Biochemist: The target is a transposase IS200-like domain-containing protein from the Bacteroidota/Chlorobiota group, possibly just one domain of it: MRIDREIFGLHLIIIPARNGRLPVSAAKELTTTTEHTALMFRFGFKAFHVCADHAHVLVTASAEDDIPAFINTLLERLREGIIVLGGPFRSFSWDEAVHVTLLPPWHVEILASFVRDQDHYHETYTLEQELDNVFRPNALEPPEEAREPRPAFSIGAAN

The starting design is a 63-residue minibinder: MLFSLIKNGNDAYISVKNDGKTTKKRIDLPKGKVSAKDGVLTITVALSDLDDLQKLVNLIFKQ

Predicted structure:
């Protein structure tokens, strides 16, 4: 019996502990790890990007999926792939805080474009500014770029 | 589908608008930061508290 499932977007921002760095040169291998983990849990892979101080994960999921198991397994597999690089990475761990966004299905491709363009975005904005824009309520006088029509998930800038 | 968050004293509600229908479900306030902005819902959750994320997902998406 086939059961229709409600699909939603699951976006993660994950950050190295203790102001650590991510191995941007290994981004291809880390992307492969993320794709394989999504497949293992039957999540739909949409995008992954490694910046020097954080990474973005975007998948689709349903309410039937075990989200804690996916997140724990993904982060452990990524950590294992990072530690084996040695040197500054041999003691790598993730910060305990994960920033999770639940997205309607129609937003997923818009956010996927943002995730793929992270390097360009961070030419102007820091991670702190990215997170602040996500959590700042619409202020009495929002930043001018925030007043333009934009994707539902936008962090202070238009492309 | 659009998400919003409504706080009223110690009570919090997630409002979900989908295909012109709005449902409103009571939640326990998350321990970390939460934002319902531009039709999406963002929370900060500790790795030790991921069951809280699953409870929220179940509340929103399961009947």
């Amino acid at each position: 019996m086939r059961i229709d499932r409600e699909i939603f977007g699951l976006h993660l921002i994950i950050i190295p502990a203790r102001n650590g760095r991510l191995p941007v040169s290994a981004a291809k291998e880390l992307t492969t790890t993320t794709e394989h983990t999504a497949l293992m849990f039957r999540f739909g892979f949409k995008a992954f990007h490694v910046c020097a101080d954080h990474a973005h994960v975007l998948v689709t999921a349903s309410a039937e999926d075990d989200i804690p198991a996916f997140i724990n397994t993904l982060l452990e597999r990524l950590r294992e792939g990072i530690i084996v690089l040695g040197g500054p990475f041999r003691s790598f761990s993730w910060d305990e805080a994960v920033h999770v966004t639940l997205l309607p299905p129609w937003h997923v491709e818009i956010l996927a474009s943002f995730v793929r363009d992270q390097d360009h975005y961070h030419e102007t904005y820091t991670l702190e500014q990215e997170l602040d824009n996500v959590f700042r309520p619409n202020a009495l006088e929002p930043p001018e770029e925030a007043r333009e029509p934009r994707p539902a998930f936008s962090i202070g800038a238009a492309n | 589908m659009l998400f919003s968050l409504i706080k009223n004293g110690n009570d919090a509600y997630i409002s979900v608008k989908n295909d012109g229908k709005t449902t409103k479900k009571r939640i326990d306030l998350p321990k970390g930061k939460v934002s319902a902005k531009d039709g999406v819902l963002t929370i900060t959750v500790a790795l030790s508290d991921l069951d809280d994320l699953q409870k929220l997902v179940n509340l929103i998406f399961k009947q």

Where does it sit?

Structural biologist: Binder strand 5 pairs with the target's strand from Val98 to Leu102. Binder helix 1 covers target Phe8, Ile67, Pro68 and Ile71, while strand 4 reaches target Asn133 to Phe135. None of these binders has been made or assayed, so every structure and outcome is a prediction.

Biochemist: What do the binder edits Ser35→Phe and Leu53→Met do?

Structural biologist: The mutant comes out far behind in the prediction. Phe35 touches target Phe135 and Arg136 but cannot make serine's hydrogen bond to the target's Val134 backbone. Met53 keeps leucine's contacts with target Ile67 and Val100. Either edit could be responsible.

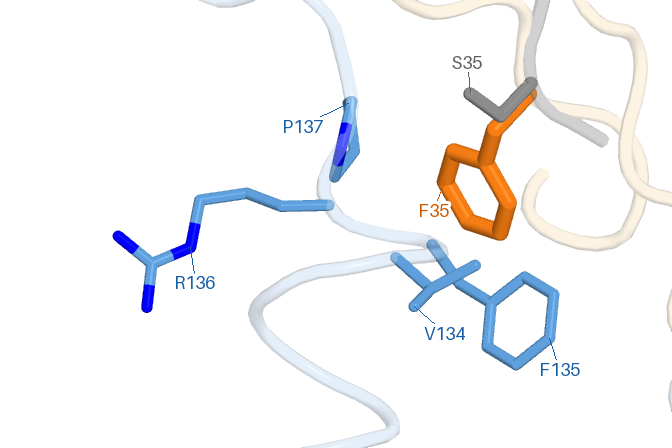
Ser35→Phe beside target Val134, Phe135 and Arg136, with the old side chain gray, the new one orange and target residues blue. Each close-up shows one of several predicted models, with close polar atoms joined by dashes; only those that persist from model to model count as bonds in the text.

Biochemist: And Asp38→Ile with Val40→Thr?

Structural biologist: They are predicted to impair binding. Loop position 38 only grazes the target either way. On strand 5, the more polar Thr40 still meets target Leu103 and His107 but loses Thr101, perhaps loosening the fit.

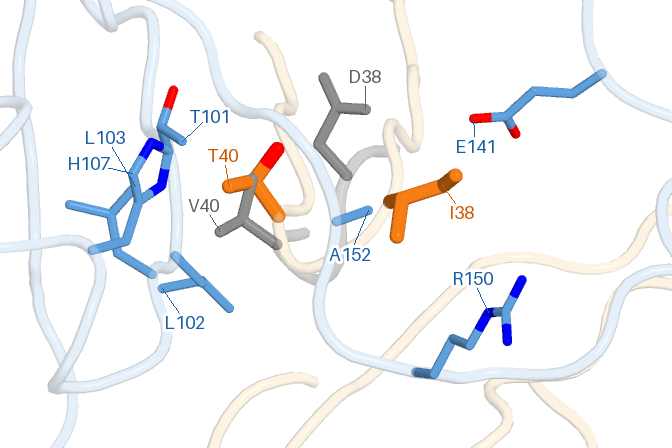
Val40→Thr and Asp38→Ile near target Thr101, Leu103 and His107.

Biochemist: What about Val34→Ile and Leu47→Gln?

Structural biologist: This mutant is predicted to bind more tightly and becomes the parent sequence. Gln47, just past strand 5, keeps leucine's contacts with target Leu75 and Glu96, gives up Val98, and hydrogen-bonds to the target's Asp95 backbone. That bond may explain the gain, since position 34 still only brushes target Phe135, though neither edit appears alone.

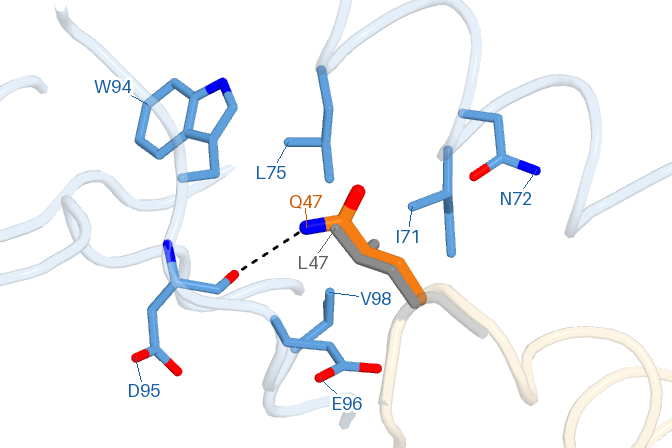
Leu47→Gln among target Leu75, Asp95, Glu96 and Val98.

Biochemist: Phe61→Tyr and Lys62→Met, at the end of the helix?

Structural biologist: Predicted binding hardly changes, so the parent sequence stays. Tyr61 lies against target Glu6 and Phe8 as phenylalanine does, while Met62 keeps target Ala63 and loses Glu64.

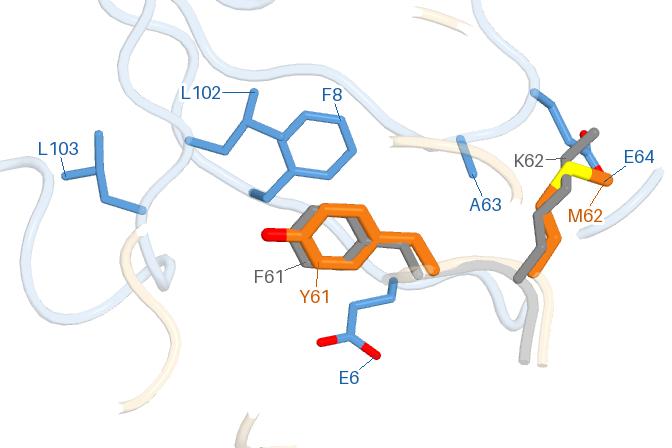
Phe61→Tyr and Lys62→Met near target Glu6, Phe8, Ala63 and Glu64.

Biochemist: How do Thr44→Asn and Leu50→Tyr fare?

Structural biologist: The mutant is much less likely to bind, by the model. Asn44 loses threonine's hydrogen bond to target His99. The bulkier Tyr50 adds target Asn72 to Pro68 and Ile71, but the binder shifts and Gln47 loses its bond to target Asp95. The larger ring may displace the helix.

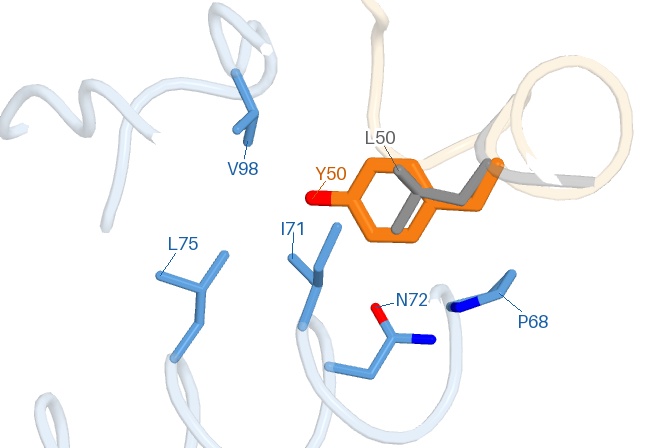
Leu50→Tyr near target Pro68, Ile71 and Asn72, with the old binder laid onto the new pose.

Biochemist: Ala36→Lys with Leu53→Trp?

Structural biologist: It falls far behind in the prediction, and the model cannot place it reliably. Ala36 makes no lasting target contact, whereas Leu53 nestles against target Ile67 and Val100. Tryptophan may be too large there, but that is only an inference.

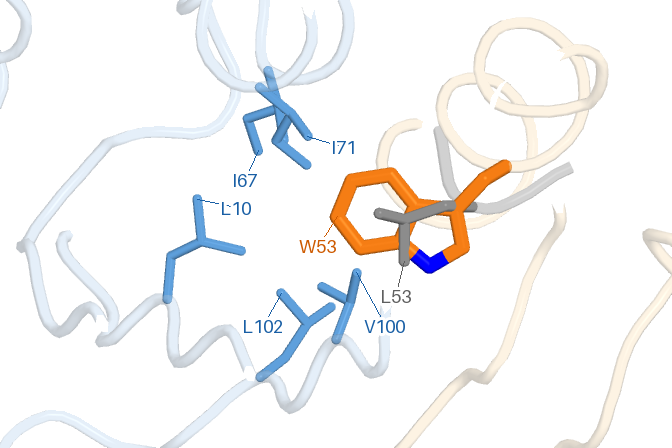
Leu53→Trp near target Ile67, Ile71 and Val100.

Biochemist: What happens with Lys33→Arg and Val45→Gly?

Structural biologist: Predicted binding is much weaker. Arg33 touches target Phe135 as lysine does, and Gly45 retains the backbone bond to target Val98. Those contacts don't explain the drop, but glycine may destabilize the pairing strand.

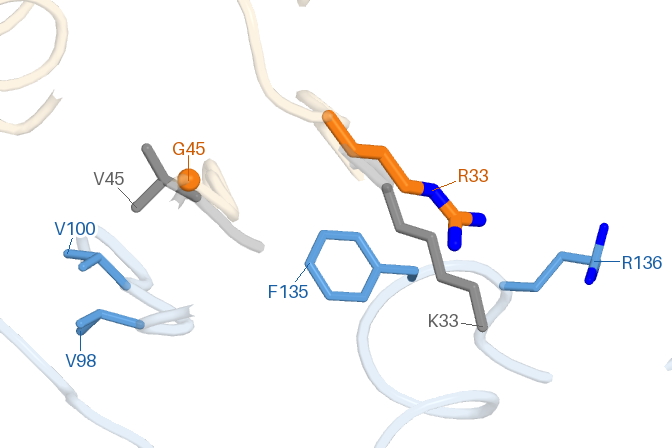
Val45→Gly and Lys33→Arg near target Val98, Val100 and Phe135.

Biochemist: Leu41→Ile and Gln47→His?

Structural biologist: The prediction is level with the parent sequence. His47 reproduces glutamine's bond to the target's Asp95 backbone, suggesting either donor serves. Ile41 loses side-chain contact with target Leu102 but keeps their backbone pairing.

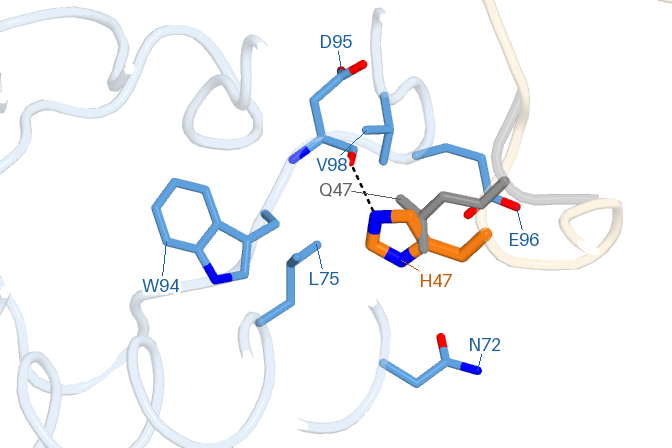
Gln47→His beside target Leu75, Asp95 and Glu96.

Biochemist: And Leu41→Trp with Asn58→Arg?

Structural biologist: The mutant is predicted to bind more weakly. Trp41 preserves leucine's contacts with target Leu102, and helix position 58 still only skims target Ala63. However, the binder moves, and its Lys37 loses hydrogen bonding to target Asn133. The added bulk may cause that shift.

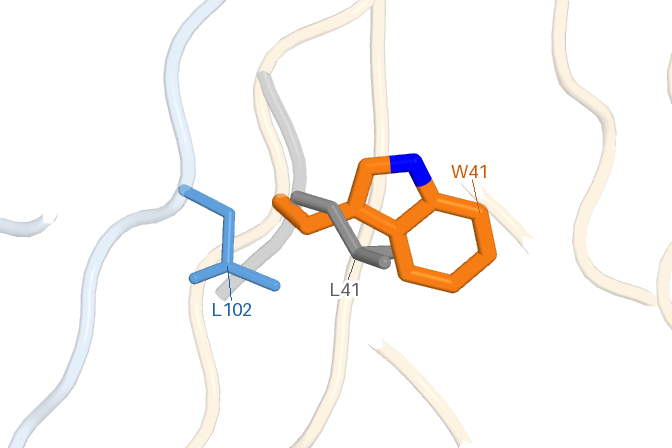
Leu41→Trp beside target Leu102.

Biochemist: What do Phe3→Trp and Val45→Ala give?

Structural biologist: A large predicted loss. On strand 1, Trp3 keeps target Leu102 but loses Pro104. Ala45 still pairs with target Val98. Both mutants that shrink Val45 fare badly, hinting that its branched, strand-favoring side chain matters.

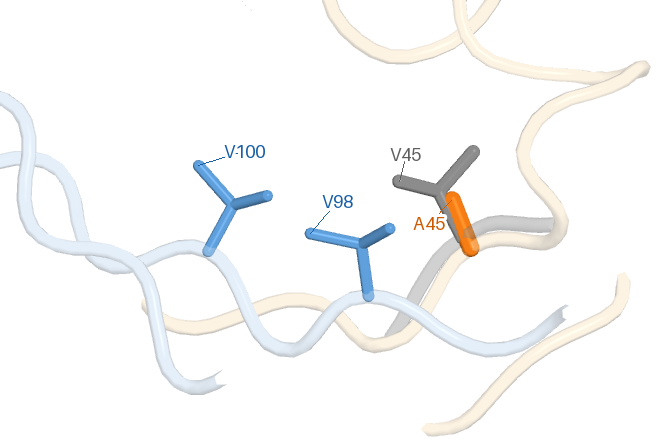
Val45→Ala near target Val98 and Val100.

Biochemist: Met1→Tyr and Thr42→Leu?

Structural biologist: They are predicted to impair binding severely. Tyr1 keeps target Pro104 and adds hydrogen bonds to the target's Ile7 backbone and Trp106. Leu42 still touches target Val134 and Phe135 but lacks the hydroxyl that bonds to target Thr101, plausibly the greater cost.

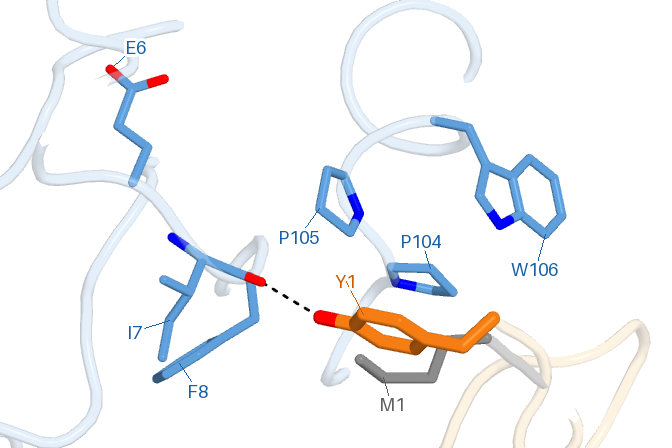
Met1→Tyr near target Ile7, Pro104, Pro105 and Trp106.

Biochemist: How about Ile6→Val with Val40→Tyr?

Structural biologist: The model sees little difference. Position 6 has no persistent target contact either way. Tyr40 keeps target Thr101, Leu103 and His107 and reaches Pro104 and Phe153, so a ring seems to fit without evident benefit.

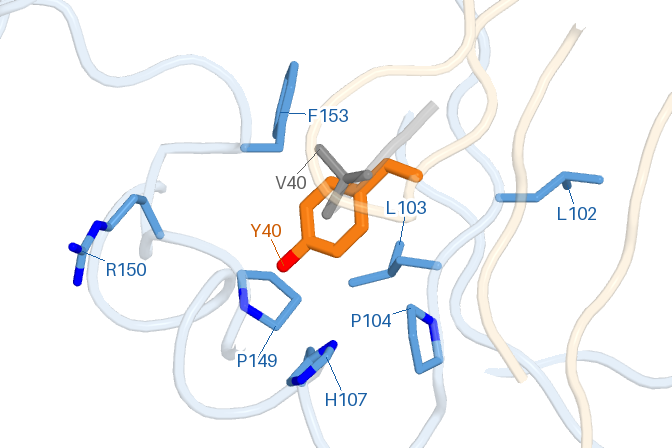
Val40→Tyr among target Leu103, Pro104, His107 and Phe153.

Biochemist: Ala46→Leu and Val57→Ile?

Structural biologist: Predicted binding is essentially unchanged. On strand 5, Leu46 adds target Ala97 to its contact with Glu96. On the helix, Ile57 meets the same target residues as valine: Phe8, Ala63, Ile67 and Leu102.

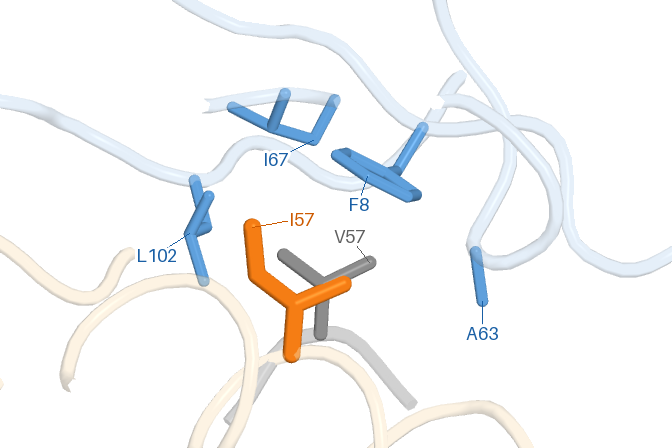
Val57→Ile among target Phe8, Ala63, Ile67 and Leu102.

Biochemist: And Phe3→Met with Ala46→Arg?

Structural biologist: This mutant comes out ahead in the prediction and becomes the parent sequence. Arg46 forms a salt bridge with target Glu96, which neither alanine nor leucine can do. Met3 has only slight contact with target Leu102 and Pro104, where phenylalanine sat snugly. The charge pair is the likelier cause, though the edits aren't separated.

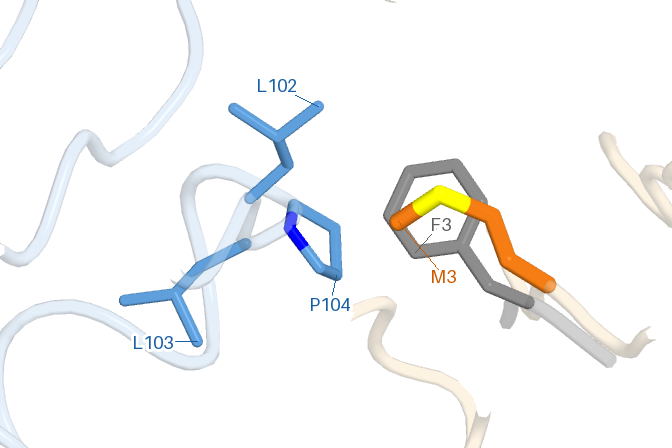
Phe3→Met near target Leu102, Leu103 and Pro104.

Biochemist: What about Thr42→Asn and Phe61→Tyr?

Structural biologist: The mutant is less likely to bind, by the model. Asn42 keeps the hydrogen bond to target Thr101, and Tyr61 keeps phenylalanine's contacts, but binder Val40 loses target Thr101 and Leu103. Threonine's branched shape may matter alongside its hydroxyl.

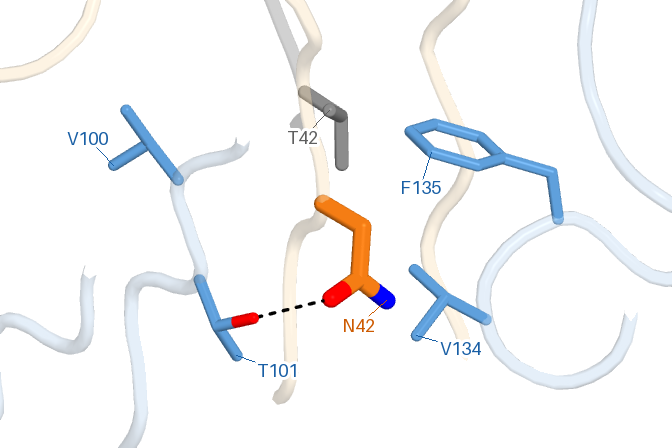
Thr42→Asn near target Thr101, Val134 and Phe135.

Biochemist: Val40→Ile with Phe61→Tyr?

Structural biologist: It comes out behind in the prediction. Ile40 loses target Thr101, Tyr61 loses target Glu6, and binder Arg46's salt bridge disappears. Threonine at 40 also loses Thr101, while the tolerated tyrosine keeps it, so that contact may matter.

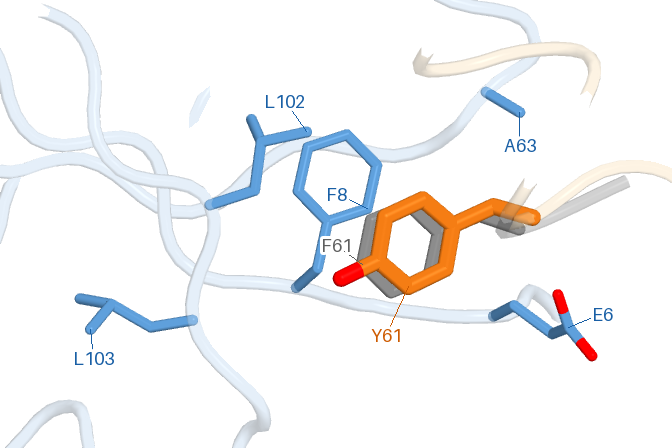
Phe61→Tyr near target Glu6, Phe8 and Leu102.

Biochemist: Ala12→Arg and Asn58→Arg?

Structural biologist: Binding is predicted to weaken. On strand 2, Arg12 reaches target Leu140, which alanine doesn't. Arg58 remains marginal beside target Ala63, and binder Lys62 loses that residue. Neither arginine gains a salt bridge, but the contacts don't clearly explain the loss.

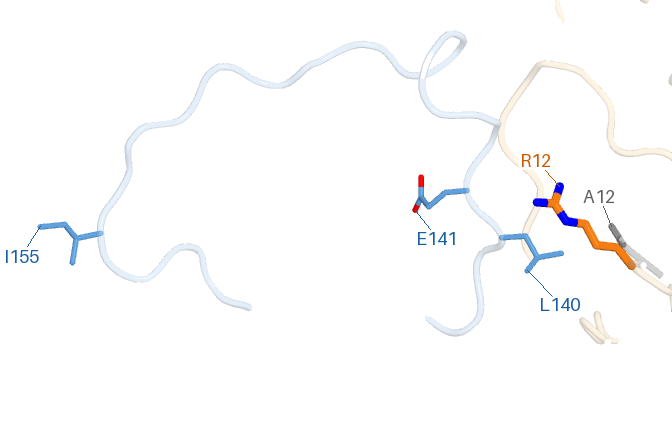
Ala12→Arg near target Leu140, Glu141 and Ile155.

Biochemist: Which design is best overall?

Structural biologist: The one carrying Phe3→Met, Val34→Ile, Ala46→Arg and Leu47→Gln. It is predicted to bind more tightly than the start, with a confidently modelled interface: MLMSLIKNGNDAYISVKNDGKTTKKRIDLPKGKISAKDGVLTITVRQSDLDDLQKLVNLIFKQ

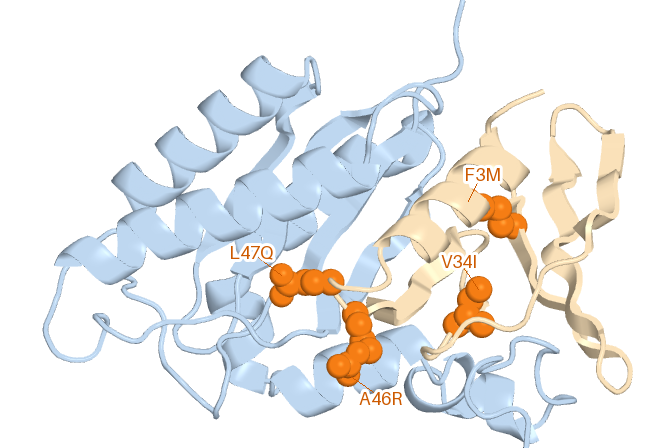
The final complex, with the target pale blue, the binder pale orange and side chains differing from the start as orange spheres.

Biochemist: So what does this target want from a binder?

Structural biologist: The edits come in pairs, so single-position lessons are inferences. The predictions favor an intact strand pairing, with binder positions 41, 43 and 45 bonded to target Leu102, Val100 and Val98. Along it, they favor Val45, threonines at 42 and 44 for target Thr101 and His99, and valine or tyrosine at 40. At its end, they favor a positive charge at 46 for target Glu96 and a glutamine or histidine donor at 47 for the target's Asp95 backbone.

On the helix, they favor leucines at 50 and 53, valine or isoleucine at 57, and Phe61 over the target's hydrophobic patch. Avoid shrinking Val45, replacing those threonines or adding Arg58, and be wary of bulky rings at 35, 41, 50 and 53.